Client: The target is a DUF2188 domain-containing protein from Sphingomonadaceae.

Target sequence: MVEIIPFRPAALRSAGHRVDVHDFVRIWVVVVWRGRAVLSQREFPEREDAVTYAQQRACELECSLIHHPTCAGGGSH

Starting nanobody, numbered sequentially along the chain: QVQLQESGGGLVQAGGSLRLSCAASGSILEDSIVDWDRQAPGKQRELVATILPLGRAIYADSVKGRFTISRDNAKNTVYLQMNSLKPEDTAVYYCNARRYDDDDRYEHYWGQGTQVTVSS

Modelled complex:
């Protein structure tokens, strides 16, 4: 839930980076964004490996880590 | 507001081919993760294929080797080439796009769907 303008430490604003974990059912993709640009993307067959990698990248870049829900099949109408 | 429009659906015999198109009204697709989903009657929506901003494609096991997703940034369009179609591919196919905008907001764009019917 990211509907509130949060109070964020200055370090989170320094680079404008975000690290996202995207779930494509049987493959997880870690995407590093800066603004609209994708700087890198890396695929993992296991969720835990993707999350571990994403956490390390977010730490290195001093930025937020965002987990996205599973693509398609998330529910009913 | 940017909108997505799917096209290219229709009725086709098993073994045939169709190419679906997903066109955006604004220049958003090259910065987007673009998914094709499908939903058959009485079933949950399922992922078919995804193209990532840097060009990598991801496919559901059921369509791997038969379907190809591609992006043409000059035409602001993403395609799904569907070959060797089977009756089980019958569904409404939806295009979705997701990206960050210039204000660091995560945006999700939806199409209305296009029907694909594969007869045996």
């Amino acid at each position: 839930m990211v509907e509130i303008i949060p109070f964020r430490p200055a370090a989170l604003r320094s680079a404008g980076h975000r690290v996202d974990v995207h779930d494509f059912v049987r493959i997880w993709v870690v995407v590093v964004w800066r603004g609209r640009a994708v700087l890198s993307q890396r695929e993992f067959p296991e969720r835990e490996d993707a999350v571990t990698y994403a956490q390390q990248r977010a730490c290195e870049l001093e930025c937020s880590l965002i987990h996205h829900p599973t693509c398609a099949g998330g529910g009913s109408h | 507001q940017v909108q997505l429009q799917e096209s290219g659906g229709g009725l086709v015999q098993a073994g045939g081919s169709l190419r679906l198109s997903c066109a955006a009204s604004g220049s958003i697709l090259e910065d987007s993760i673009v998914d094709w989903d499908r939903q058959a009657p009485g079933k949950q929506r399922e992922l078919v294929a995804t193209i990532l901003p840097l060009g990598r494609a991801i496919y559901a096991d059921s369509v791997k080797g038969r379907f190809t997703i591609s992006r043409d940034n000059a035409k602001n369009t993403v395609y799904l080439q569907m070959n060797s179609l089977k009756p089980e591919d019958t569904a409404v196919y939806y295009c979705n796009a997701r990206r960050y905008d210039d204000d660091d907001r995560y945006e999700h764009y939806w199409g209305q769907g296009t029907q694909v019917t594969v007869s045996s």

Consultant: All structures and outcomes here are computed rather than measured, and changes in binding reflect how a structure prediction model rates each variant's interface.

Client: What does L52S do in the nanobody's CDR2?

Consultant: It is predicted to impair binding. L52 rests against the target's F24, V29 and Q41, and with serine the complex has no reliable pose. A small polar side chain probably cannot cover this largely hydrophobic patch. The starting design remains the template, the best design so far, on which each candidate is built.

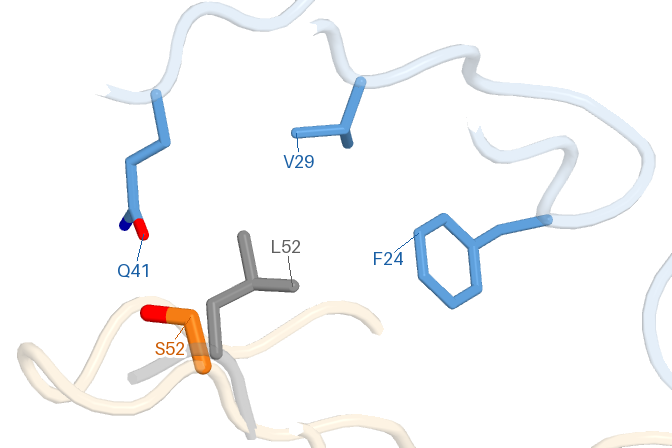
L52S overlaid on the earlier pose, with the old side chain gray, the new one orange and target F24, V29 and Q41 blue. Dashes in these pictures mark polar contacts in a single prediction; the discussion ignores those that don't recur across predictions.

Client: How does R98V in CDR3 fare?

Consultant: This candidate ranks lower. The arginine hydrogen-bonds to the target's H22, while the valine variant cannot be placed with confidence. Valine lacks both reach and a side-chain donor, and either loss could matter.

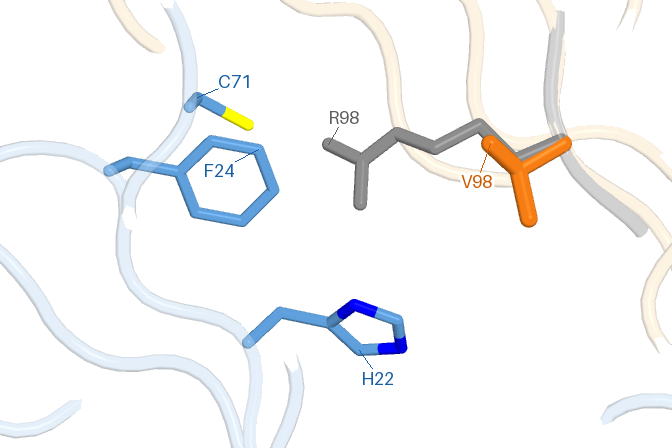
R98V overlaid on the earlier pose, near target H22, F24 and C71.

Client: And L54Y in CDR2?

Consultant: It is computed to be unfavorable. L54 lies along the target's strand residues V38, S40 and Q41, with a backbone hydrogen bond to Q41. Tyrosine leaves the pose uncertain, perhaps because its ring is too bulky for such a close approach.

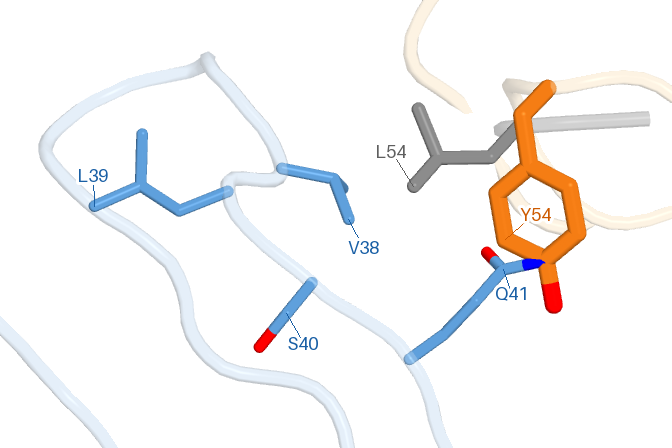
L54Y overlaid on the earlier pose, along target V38, L39, S40 and Q41.

Client: What about Y100R in CDR3?

Consultant: Binding is predicted to weaken. Y100 sits against the target's R18, D20 and W33 and hydrogen-bonds to D20. Arginine could in principle pair with D20, but no dependable pose emerges. It gives up the aromatic ring and may bring positive charge too near the target's R18.

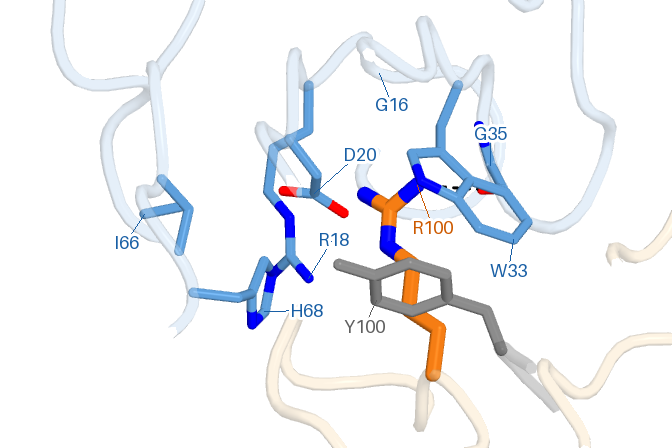
Y100R among target residues including R18, D20 and W33.

Client: Does Y100K behave any differently?

Consultant: No, it also ranks below the template, and its placement is unresolved. Both basic replacements suggest that this site favors tyrosine's flat ring and neutral hydroxyl over a flexible, positive side chain.

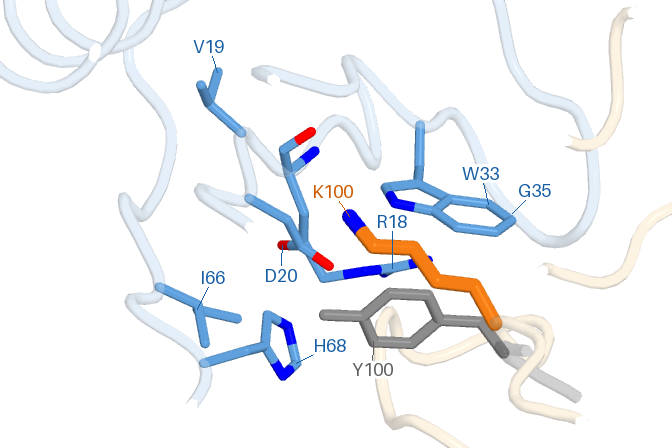
Y100K overlaid on the earlier pose, near target R18, D20 and W33.

Client: What happens with Y106V, further along CDR3?

Consultant: That substitution is predicted to impair binding. The tyrosine leans on the target's H68, and valine yields no trustworthy pose. Its short, branched side chain probably cannot reproduce the contact between rings.

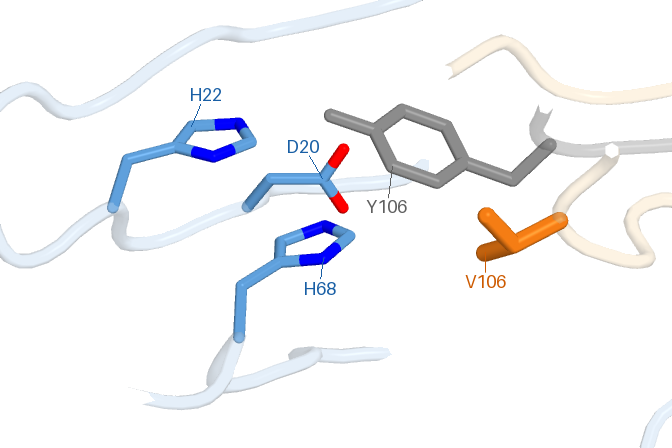
Y106V near target D20, H22 and H68.

Client: How about T50Q in CDR2?

Consultant: The candidate ranks lower. T50 is tucked against the target's F24, which the nanobody's I33, L47, L52 and I58 also touch. With glutamine the pose is in doubt, plausibly because a longer polar side chain crowds this hydrophobic cluster.

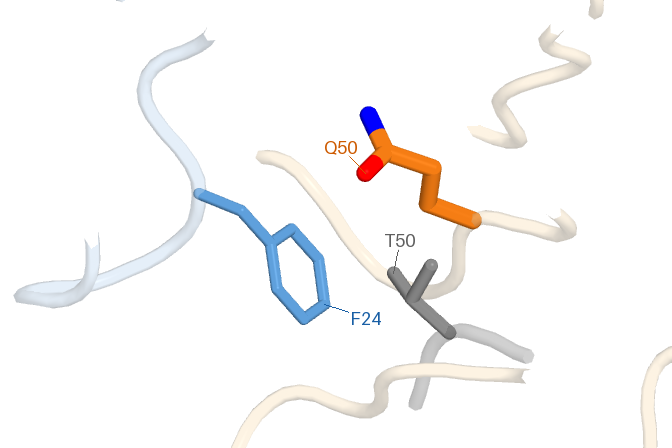
T50Q beside target F24.

Client: What does the charge reversal D31K do in CDR1?

Consultant: It ranks about level with the template. D31 forms a salt bridge with the target's R36, whereas lysine only grazes the target's W33, R36 and V38. That bridge seems to contribute little, and with no gain the template keeps its aspartate.

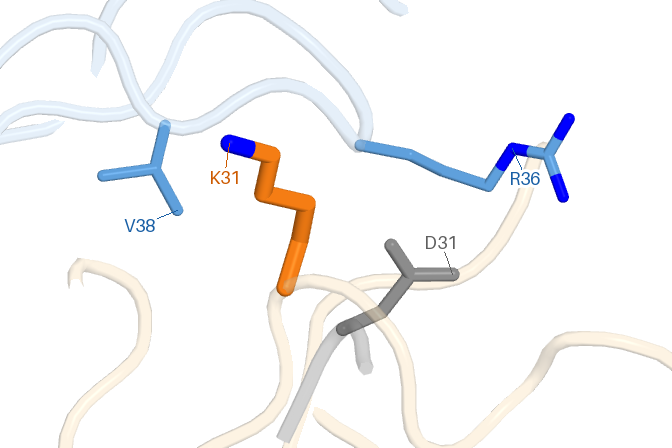
D31K near target R36 and V38.

Client: And R56T in CDR2?

Consultant: Predicted binding is essentially unchanged. R56 lies against the target's E43 and forms a salt bridge with it, while threonine hydrogen-bonds to the target's Q41 and E43. One polar interaction apparently stands in for another. The substitution is not carried forward.

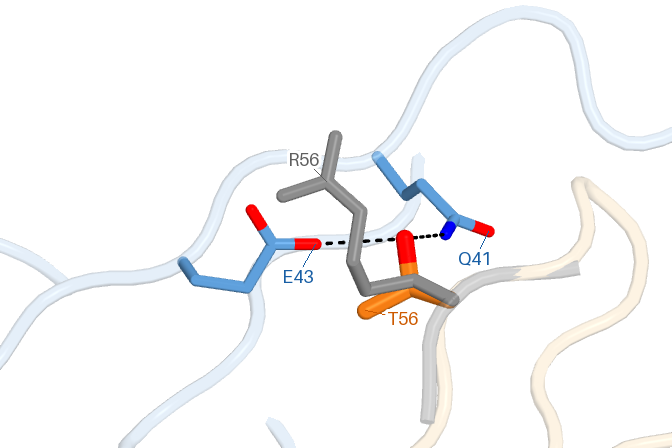
R56T beside target Q41 and E43.

Client: What is the outcome for D101V in CDR3?

Consultant: It is computed to be unfavorable. D101 only brushes the target's R36, yet valine leaves no convincing pose. So slight a contact does not explain the result, though the aspartate might support the loop's shape or charge.

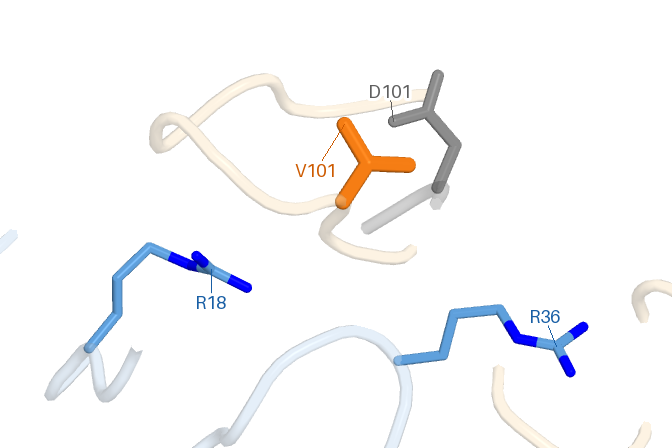
D101V overlaid on the earlier pose, near target R18 and R36.

Client: Returning to the nanobody's position 106, what about Y106H?

Consultant: Histidine ranks lower than tyrosine. The original ring meets the target's H68, but this variant has no settled pose. Taken with valine, it suggests that tyrosine's size or hydroxyl matters, and that being aromatic is not enough.

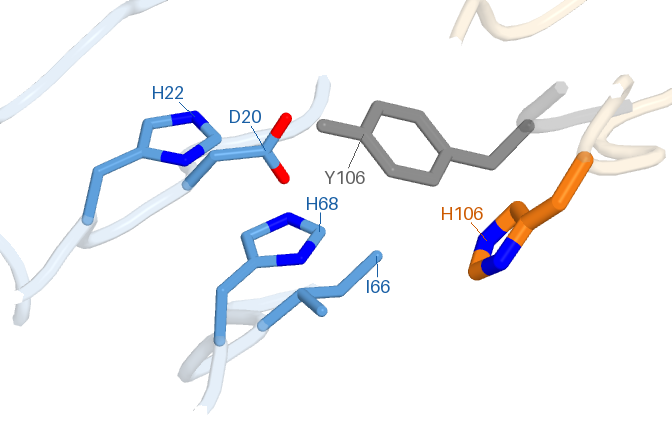
Y106H near target D20, H22, I66 and H68.

Client: How does D104Y in CDR3 compare?

Consultant: It is computed to be roughly neutral. The aspartate contacts the target's R18 through a salt bridge, while tyrosine settles against the target's G35 instead. Either the bridge is dispensable or the new contact offsets its loss. The template stays as it is.

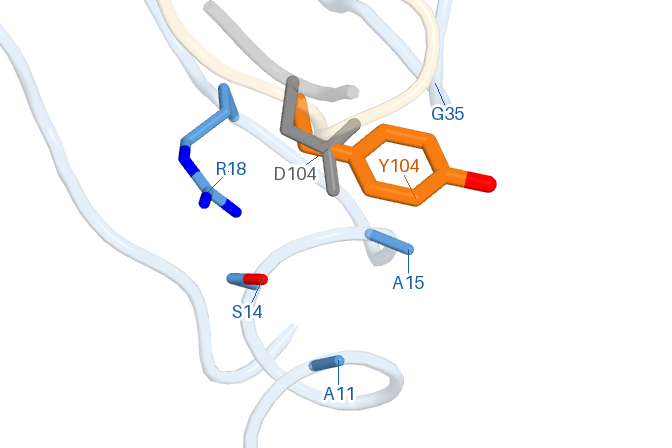
D104Y with nearby target residues, including R18 and G35.

Client: What about G55A in CDR2?

Consultant: The ranking hardly moves. Glycine just skims the target's Q41, and alanine makes no consistent contact with the target. The loop seems to tolerate a methyl group without benefiting, so glycine stays.

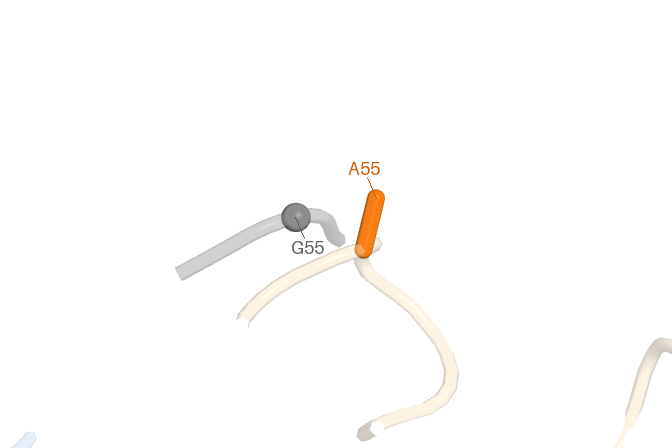
G55A, with no target residue close enough to be drawn.

Client: And I33F in CDR1?

Consultant: It is predicted to improve binding by a large margin. Isoleucine contacts the target's H22 and F24, and phenylalanine keeps both while reaching the target's V31. The broader ring probably fills this aromatic and hydrophobic surface more completely.

Other contacts shift too. The nanobody's D31 now rests on target V38, and its L52 on target E43. Its D37 leaves target A72, and its R98 loses the hydrogen bond to target H22, so that bond appears unnecessary in this setting. The I33F candidate becomes the template.

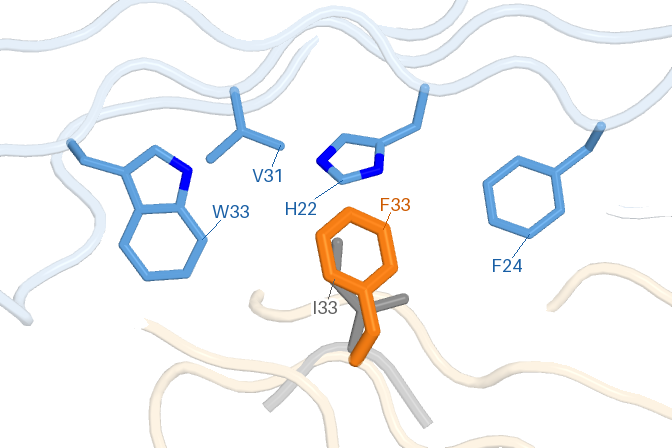
I33F among target H22, F24, V31 and W33.

Client: On that template, what does D102E do in CDR3?

Consultant: No real change in binding is predicted. Aspartate and glutamate both lie against the target's R36 and form a salt bridge with it. The flexible arginine can presumably accommodate either length, and the template retains D102.

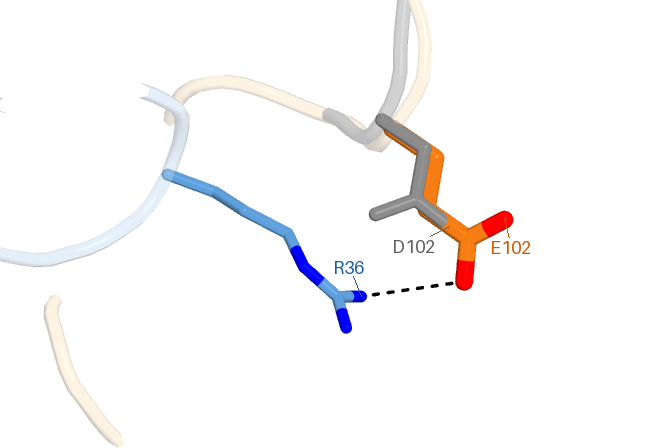
D102E beside target R36.

Client: What about R99D in the same loop?

Consultant: It ranks far lower. R99 sits close to the target's R36, another positive charge, so an acid might seem a natural fit, yet the variant has no credible pose. The contacts do not account for this. Possibly the arginine organizes a CDR3 already rich in aspartates, where another would add internal repulsion.

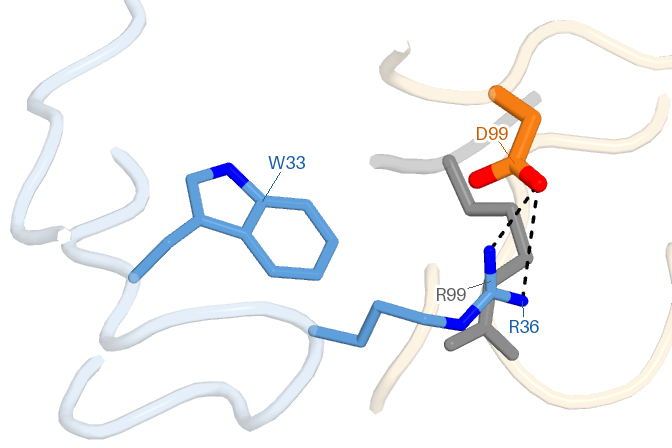
R99D near target W33 and R36.

Client: Back in CDR1, how does D31N fare?

Consultant: This substitution is computed to be favorable. In the current template, D31 touches the target's A37 and V38. Asparagine keeps those contacts, adds one with the target's R36 and hydrogen-bonds to the backbone of V38. Its amide can donate a hydrogen bond, which a charged aspartate cannot, and that likely explains the gain. D31N joins I33F in the template.

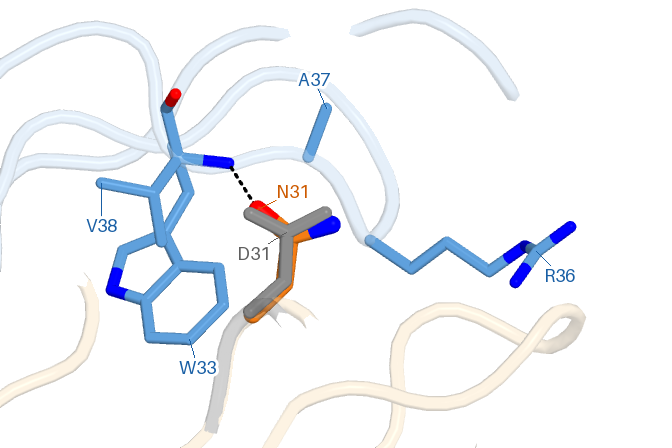
D31N near target W33, R36, A37 and V38.

Client: And D101M in CDR3?

Consultant: Methionine is predicted to impair binding. Like aspartate, it makes only glancing contact with the target's R36, but the interface shifts elsewhere. The nanobody's P53, D61 and Y100 gain contact with target W33, R26 and G35, respectively. Meanwhile its N31 loses target A37 and the hydrogen bond to the V38 backbone, and its Y100 loses the hydrogen bond to target D20.

Since valine also ranks lower here, D101 may act indirectly, holding CDR3 in a shape that supports other contacts. The template keeps it.

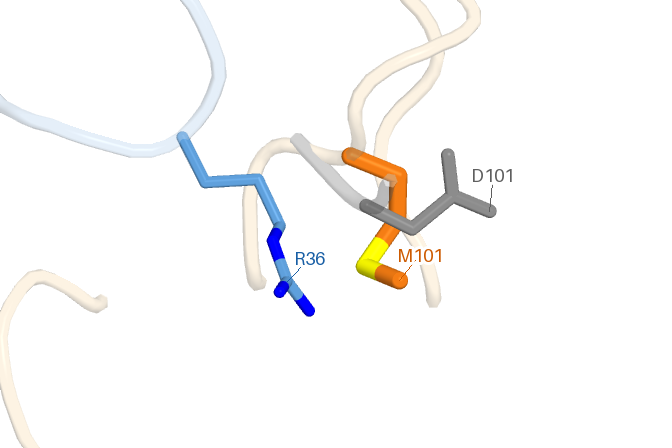
D101M near target R36.

Client: Which design comes out best overall?

Consultant: The nanobody carrying I33F and D31N, both in CDR1. It ranks far higher than the starting design, and its interface is predicted with confidence.

Final sequence: QVQLQESGGGLVQAGGSLRLSCAASGSILENSFVDWDRQAPGKQRELVATILPLGRAIYADSVKGRFTISRDNAKNTVYLQMNSLKPEDTAVYYCNARRYDDDDRYEHYWGQGTQVTVSS

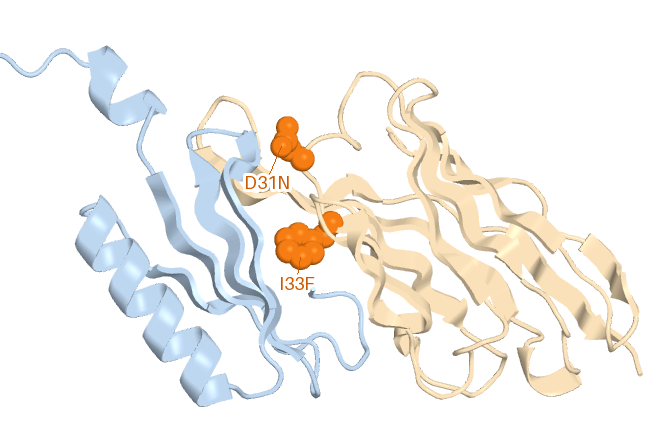
The whole final complex, with the target pale blue, the nanobody pale orange and the side chains that differ from the start as orange spheres.

Client: So what does this target want from a binder?

Consultant: The predictions favor close hydrophobic coverage of the target's F24 and its neighbors H22, I27, V29 and V31. On the nanobody, that means phenylalanine at 33, the source of the largest gain, along with leucine at 52 and compact threonine at 50. L47 and I58 complete the cluster, though neither is varied here.

Along the target's strand from A37 to Q41, they favor leucine at nanobody position 54 and asparagine at 31, whose amide bonds to the target backbone. In CDR3, they favor tyrosine at 100, against target R18, D20 and W33, and at 106, against target H68. R98, R99 and D101 are best retained, though their roles are less clear.

Salt bridges look more negotiable. The nanobody's positions 56 and 104 can give theirs up at little predicted cost, and 102 accepts either acid. The predictions argue against serine at 52, glutamine at 50, a bulky ring at 54, basic residues at 100, smaller side chains at 106 and hydrophobic ones at 101. They also warn against choosing a charge simply to complement the nearest target residue, as R99D shows.